The target is the psi subunit of DNA polymerase III from a Methylophaga species, or possibly one domain of it. The site is a mostly helical surface with exposed hydrophobic side chains among polar and charged ones.

Target sequence: MELTPSQLSSLNEMAIPVWVLRTENTEPQTGDNNEQLQCSDCFILLESASIVQQQQRLLQAMLFAIGLNTEQYAIITSDQLPQLQSLPAMRQKVLLVLGESFAQSLWGKSLIRGQSHQTLDTSISTVVSFSLEALLTSPKNKALAWQDLQSVKKILDAS

Starting minibinder, 84 residues: GKKKKKKRKEEIEELFKEMIKAMIEKLKKKYGGLSAEELEEFREEIRRMMEFIFFDIDDPEEFREELREHKDMFEEEVEEAAKR

In silico complex, binder last:
Amino acid sequence: MELTPSQLSSLNEMAIPVWVLRTENTEPQTGDNNEQLQCSDCFILLESASIVQQQQRLLQAMLFAIGLNTEQYAIITSDQLPQLQSLPAMRQKVLLVLGESFAQSLWGKSLIRGQSHQTLDTSISTVVSFSLEALLTSPKNKALAWQDLQSVKKILDAS
Amino acid sequence: GKKKKKKRKEEIEELFKEMIKAMIEKLKKKYGGLSAEELEEFREEIRRMMEFIFFDIDDPEEFREELREHKDMFEEEVEEAAKR
Repeated sequence: MELTPSQLSSLNEMAIPVWVLRTENTEPQTGDNNEQLQCSDCFILLESASIVQQQQRLLQAMLFAIGLNTEQYAIITSDQLPQLQSLPAMRQKVLLVLGESFAQSLWGKSLIRGQSHQTLDTSISTVVSFSLEALLTSPKNKALAWQDLQSVKKILDAS
Repeated sequence: GKKKKKKRKEEIEELFKEMIKAMIEKLKKKYGGLSAEELEEFREEIRRMMEFIFFDIDDPEEFREELREHKDMFEEEVEEAAKR
């Protein structure tokens, strides 16, 4: 059965912007505020807070893939990791690290893309995936990253 | 130029719609009796996957190449949905 005009209209209302995405300056929200960190369920760890517009748009697509609203995630850098150690253990939370080499620089060679790890002394699970750069340069990495994102979503939904 | 880029974007959008339609038809063929809610959940999941997988592709030939490279993943997604 083909999509009806009513179904197409519903998709438009519920749709997240497609690849005709605006070049509007939608920057990733850095979780500098401790209050934002306390409310977040998913922490997205980037090696650098300075990312280009294409990487920002890719990051938004990743957040869409996990189904998180703006209040459920925080984008962080490594200098914020100590703050995560002091968070209350209210719900299962996830630290998503974008970059296997980056994750290994922080926690050693045992951190492998696509596996779940315990890198903090809290209830926060750590999932490692590709860097934004690696995702932009190799389409094959996106299929694997999709699996990583679904793992994050599954962990969050199981709480 | 700009006119050609707009035409390629429109072709990508049509390929996107055709792919979603094709996956919906595959699901219906393999698993009859889907509720409207189940169909909408699958459509949304496919949309999220496609928007991520085909992120910022503006060349229809690149889109077709990516589709071929990920064929097994799309087929697996239909099988997973049918299991639900």

All structures and binding outcomes here are computed, not measured.

## Design 1: positions 43, 55 and 66

The binder takes Arg43 to Val (helix 2), Phe55 to Asp (the following loop) and Glu66 to Leu (helix 3). Arg43 touches target Leu11, Glu66 touches Pro139, and Phe55 lies against Gln54, Arg57, Leu58, Leu136 and Lys142.

The call is that predicted binding goes down. Val43 reaches Leu11 and Met14, but Leu66 has no steady partner, and Asp55 trades the ring's packing for a backbone hydrogen bond to target Arg22. That lost packing is a plausible cost.

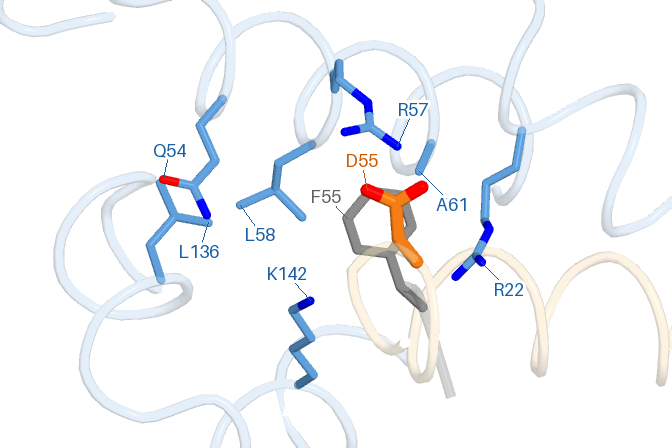
Phe55 to Asp near target Arg22, Arg57 and Leu58, with the old side chain gray, the new one orange and target residues blue. Here and below, any dashes link polar atoms that lie close in one sampled model; the text follows the consensus of the predictions, so the two can differ.

## Design 2: positions 49, 51 and 56

The substitutions are Met49 to Leu and Glu51 to Leu in helix 2, plus Asp56 to Glu in the loop. Met49 rests on target Trp146 and Glu51 on Trp19 and Phe64, while Asp56 hydrogen-bonds to Gln54 and salt-bridges to Arg57.

Against the start, modelled binding improves, making this the current lead. Leu49 keeps Trp146, Leu51 keeps Phe64, and Glu56 keeps both polar links. The binder shifts, and its Glu77 gains a hydrogen bond to Trp146. Leucine probably suits Phe64 better than a carboxylate does, though no substitution is isolated.

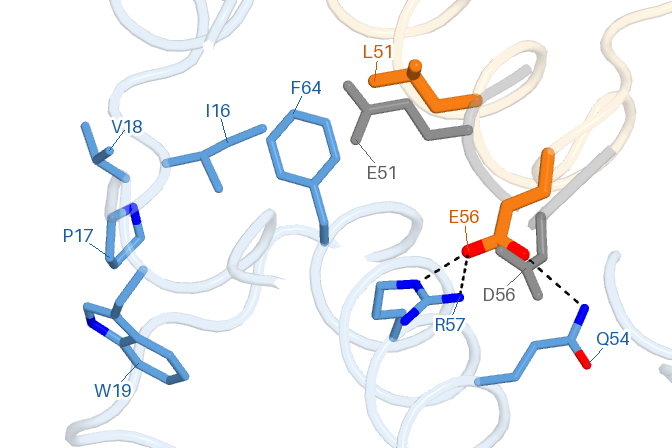
Glu51 to Leu and Asp56 to Glu, with target Trp19, Gln54, Arg57 and Phe64.

## Design 3: position 48

Binder Arg48, in helix 2 against target Phe64 and Ala65, goes to Lys.

This is expected to weaken the complex greatly. Lys48 keeps those contacts and adds Trp146, but sits near positively charged target Lys153. The binder moves, and its Glu77 stops packing on Trp146. Arginine's flat, delocalized charge may fit this spot better.

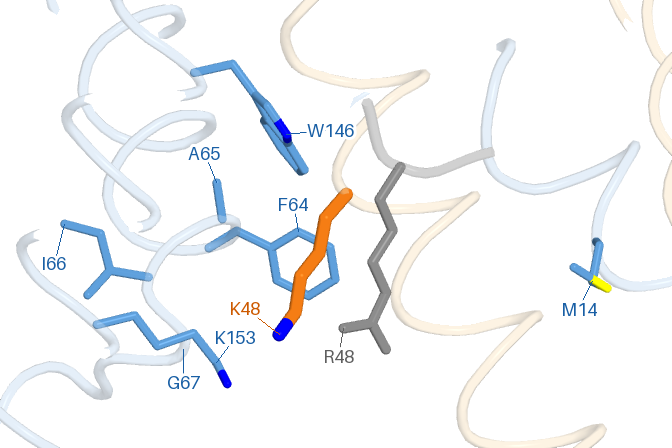
Arg48 to Lys beside target Phe64, Ala65, Trp146 and Lys153.

## Design 4: positions 44, 53 and 56

Next come Glu44 to His and Ile53 to Gln in helix 2, with Glu56 to Gln. Glu44 has no regular partner, Ile53 touches target Lys142, and Glu56 holds Gln54 and Arg57.

Predicted binding falls sharply, with no reliable placement of the binder. Neutral Gln56 cannot form a salt bridge, which may contribute.

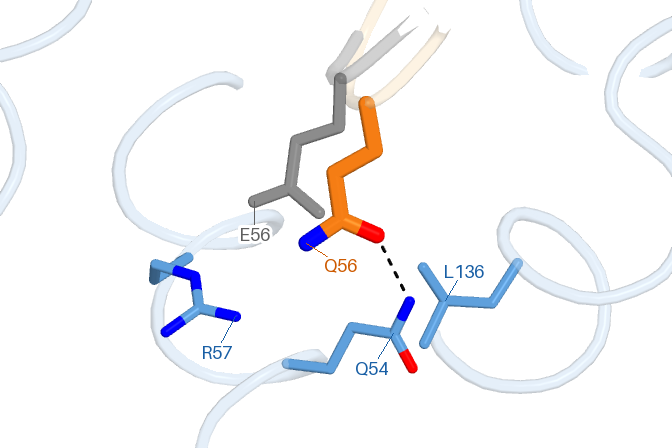
Glu56 to Gln, with target Gln54, Arg57 and Leu136.

## Design 5: positions 9, 13 and 47

Helix 1 takes Lys9 to Arg and Glu13 to Gln, and helix 2 takes Arg47 to Phe. Lys9 hydrogen-bonds to target Gln7, Glu13 grazes Gln7, and Arg47 grazes Phe64.

Judged against the current lead, predicted binding improves, so all three carry forward. The binder repositions: Arg9 hydrogen-bonds to the target's Ala15 backbone, Gln13 meets Leu11 and Asn12, and Phe47 packs against Gln7 and Ser10. Binder Phe16 now reaches Leu11, and Lys17 salt-bridges to Glu2. Broader coverage of the target's N-terminal region likely explains the gain.

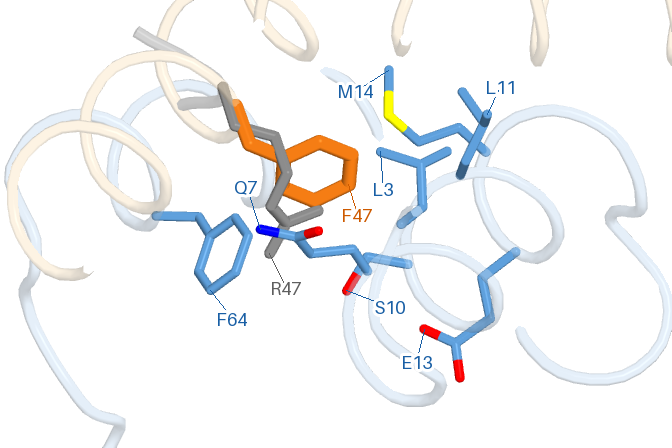
Arg47 to Phe, with target Gln7, Ser10, Leu11 and Phe64.

## Design 6: positions 9, 13 and 55

Here it is Arg9 to Phe, Gln13 to Tyr and Phe55 to Tyr. The old residues contact, respectively, target Ala15; Leu11 and Asn12; and Gln54, Arg57, Leu58 and Leu136.

Expect a much weaker complex. Phe9 and Tyr13 both pack on Leu11, but the hydrogen bonds at those positions vanish, as does binder Lys17's salt bridge. Tyr55 gains Ala61 while losing Gln54 and Leu136. The added rings apparently cannot offset these losses.

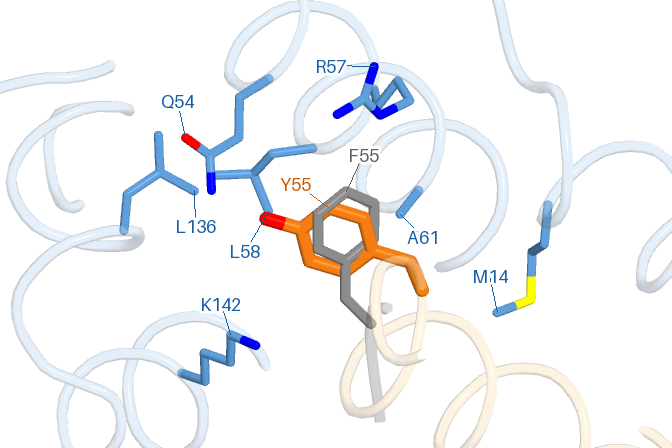
Phe55 to Tyr, with target Gln54, Arg57, Leu58, Ala61 and Leu136.

## Design 7: positions 16, 40 and 52

This combines Phe16 to Ile with Glu40 to Ala and Phe52 to Asn, both in helix 2. Phe16 covers target Leu11, Glu40 brushes Thr4, and Phe52 sits among Leu58, Met62, Lys142, Ala145, Trp146 and Leu149.

The forecast is far poorer binding, with no dependable docked structure. Small, polar asparagine seems ill suited to that hydrophobic pocket, though Ile16 could also be responsible.

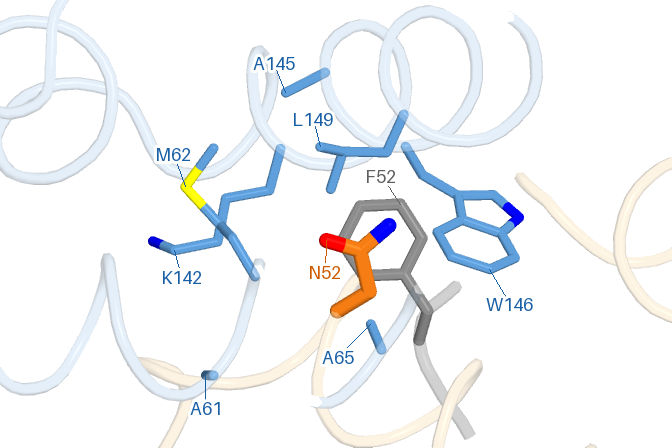
Phe52 to Asn among target Met62, Ala145, Trp146 and Leu149.

## Design 8: positions 56, 66 and 73

Glu56 to Leu accompanies Glu66 to Val and Met73 to Val in helix 3. Glu56 binds target Gln54 and Arg57, Glu66 skims Pro139, and Met73 lies on Ala143 and Trp146.

Relative to the current lead, computed binding is much worse, and the binder's position is uncertain. Leucine cannot make glutamate's polar links, and valine may lack methionine's reach.

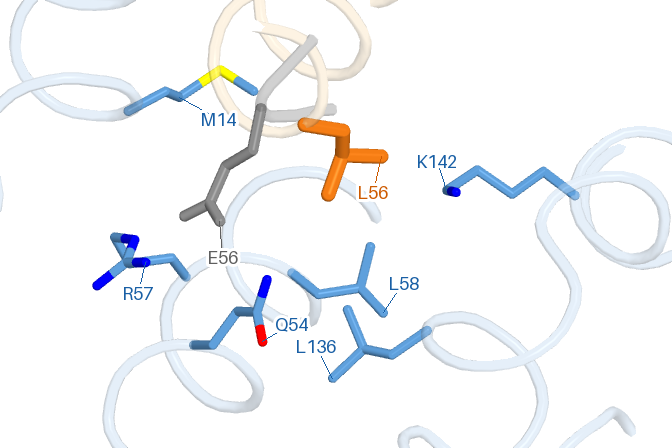
Glu56 to Leu, laid onto the earlier pose, with target Gln54 and Arg57.

## Design 9: positions 43, 51 and 55

The substitutions are Arg43 to Met, Leu51 to Tyr and Phe55 to Leu. Arg43 now touches target Met1 and hydrogen-bonds to Glu2's backbone, Leu51 contacts Met14 and Phe64, and Phe55 spans Gln54, Arg57, Leu58 and Leu136.

The complex is expected to weaken. Met43 touches Leu11, Tyr51 hydrogen-bonds to Leu21's backbone, and Leu55 reaches only Leu58 and Ala61. The binder shifts, pulling its Gln13 and Phe16 off Leu11, which probably outweighs the new contacts.

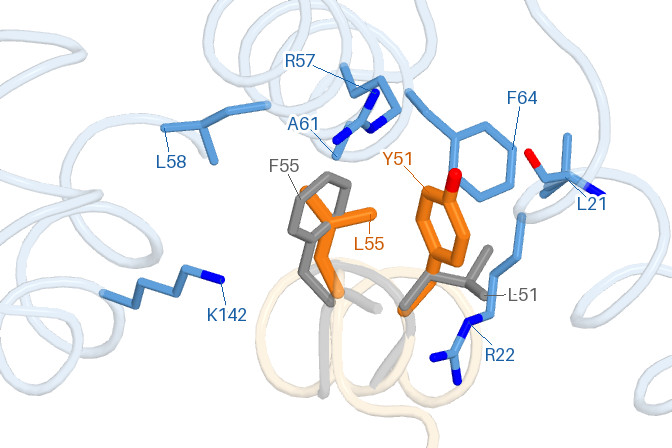
Leu51 to Tyr and Phe55 to Leu near target Leu21, Leu58 and Phe64, with the old binder laid onto the new pose.

## Design 10: positions 44, 52 and 53

Now try Glu44 to Thr, Phe52 to Trp and Ile53 to Glu. In the current lead, Glu44 hydrogen-bonds to target Gln7, Phe52 fills the pocket by Met62 and Trp146, and Ile53 touches Lys142.

The call is a steep predicted drop, without a trustworthy binding arrangement. Tryptophan may overfill the pocket, but the other substitutions cloud that reading.

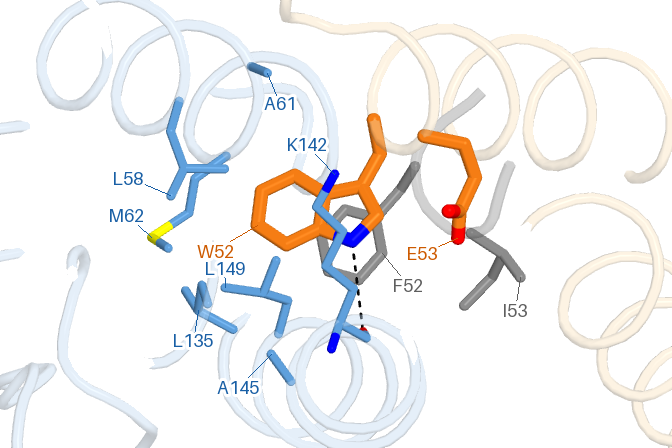
Phe52 to Trp and Ile53 to Glu, with target Leu58, Met62, Lys142 and Leu149.

## Design 11: positions 9, 16 and 48

Arg9 to Met, Phe16 to Leu and Arg48 to Lys replace residues that contact, in order, target Ala15, Leu11, and Phe64 with Ala65.

Compared with the current lead, modelled binding is diminished. Lys48 again adds Trp146, while Met9 and Leu16 make no lasting contact, suggesting a looser hold by helix 1.

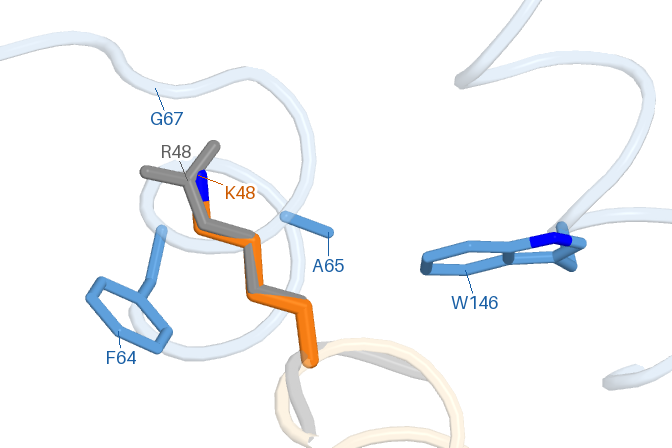
Arg48 to Lys near target Phe64, Ala65 and Trp146, with the old binder laid onto the new pose.

## Design 12: position 16

Binder Phe16, which rests on target Leu11, goes to Asn alone.

This is expected to weaken the complex severely, and no convincing pose emerges. The ring evidently matters, perhaps both for covering Leu11 and for supporting the binder's own fold.

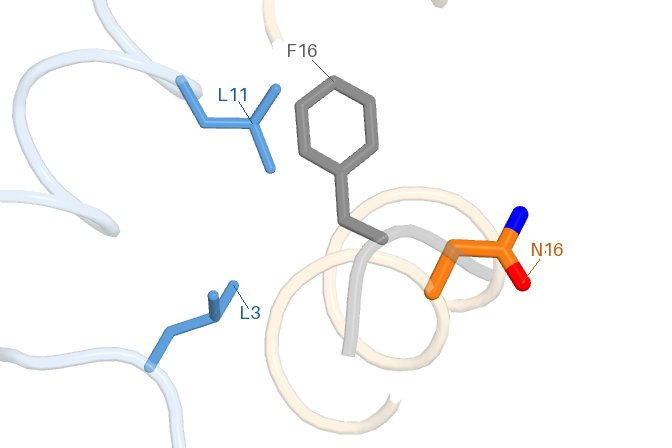
Phe16 to Asn, laid onto the earlier pose, with target Leu3 and Leu11.

## Design 13: positions 16, 47 and 55

The substitutions are Phe16 to Ile, Phe47 to Ile and Phe55 to Met. These rings contact, respectively, target Leu11; Gln7 and Ser10; and Gln54, Arg57, Leu58 and Leu136.

Predicted binding is down heavily. Ile16 loses its partner, Ile47 touches Met14 instead, and Met55 gives up Gln54 and Leu136 for Ala61. Polar links to target Glu2, Gln7 and Asn12 also disappear. Hydrophobicity alone seems insufficient without the rings' shape.

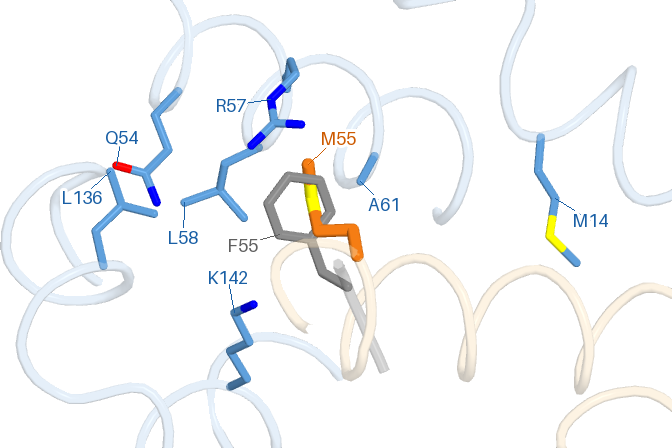
Phe55 to Met, with target Gln54, Arg57, Leu58, Ala61 and Leu136.

## Design 14: position 21

Binder Lys21, in helix 1 and only just reaching target Met1, goes to Asn.

Against the current lead, predicted binding improves, and this design takes over. Asn21 packs on Met1 and hydrogen-bonds to its backbone, while binder Gln13 gains Leu8 and Glu77 bonds to Gln150. A short, neutral amide probably suits the chain end better than a long cation.

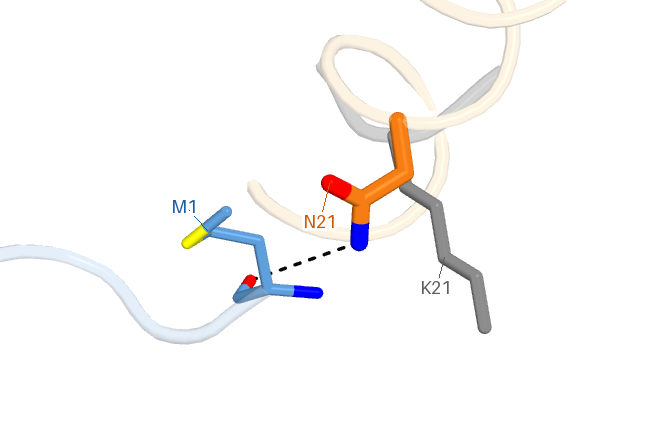
Lys21 to Asn beside target Met1.

## Design 15: position 69

Binder Glu69, in helix 3 and salt-bridged to target Lys140, goes to Gln.

The complex is expected to be about as strong, so Glu69 stays. Gln69 merely brushes Lys140, suggesting that this salt bridge contributes little.

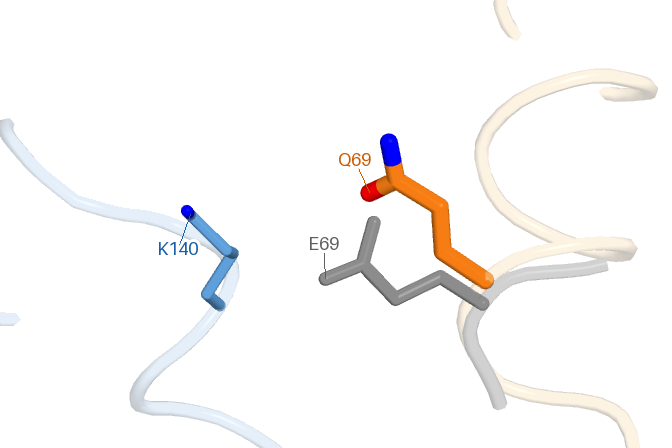
Glu69 to Gln beside target Lys140.

## What the predictions favor

Design 14 is the best overall, with a confidently modelled interface and far better predicted binding than the start. It carries Arg9, Gln13, Asn21, Phe47, Leu49, Leu51 and Glu56.

Final sequence: GKKKKKKRREEIQELFKEMINAMIEKLKKKYGGLSAEELEEFREEIFRLMLFIFFEIDDPEEFREELREHKDMFEEEVEEAAKR

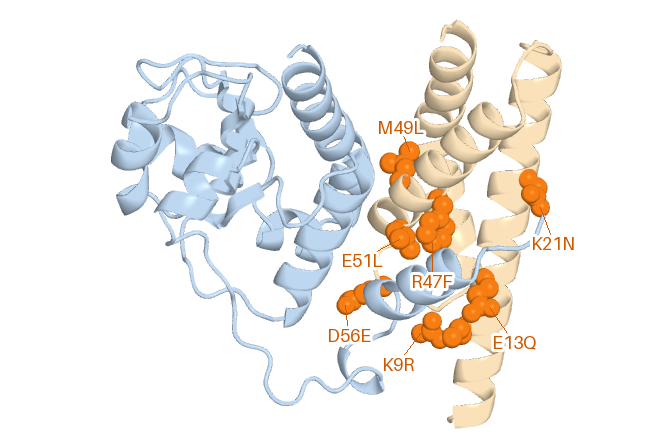
The final complex, with the target pale blue, the binder pale orange and side chains that differ from the start as orange spheres.

The predictions favor binder phenylalanines at 16 against target Leu11, at 47 along the N-terminal helix, at 52 in the Met62 and Trp146 pocket, and at 55 by Leu58 and Leu136. Leu49 and Met73 cover Trp146, and Leu51 covers Met14 and Phe64. Around this core, they favor binder Arg48 by target Phe64, an acid at 56 facing Arg57, and Asn21 at Met1.

They disfavor lysine at 48, asparagine at 16, and apparently aliphatic stand-ins for the phenylalanines or bigger rings at 52 and 55, while the charge at 69 looks optional. Only positions 16, 21, 48 and 69 are tested alone, so the other preferences are more tentative.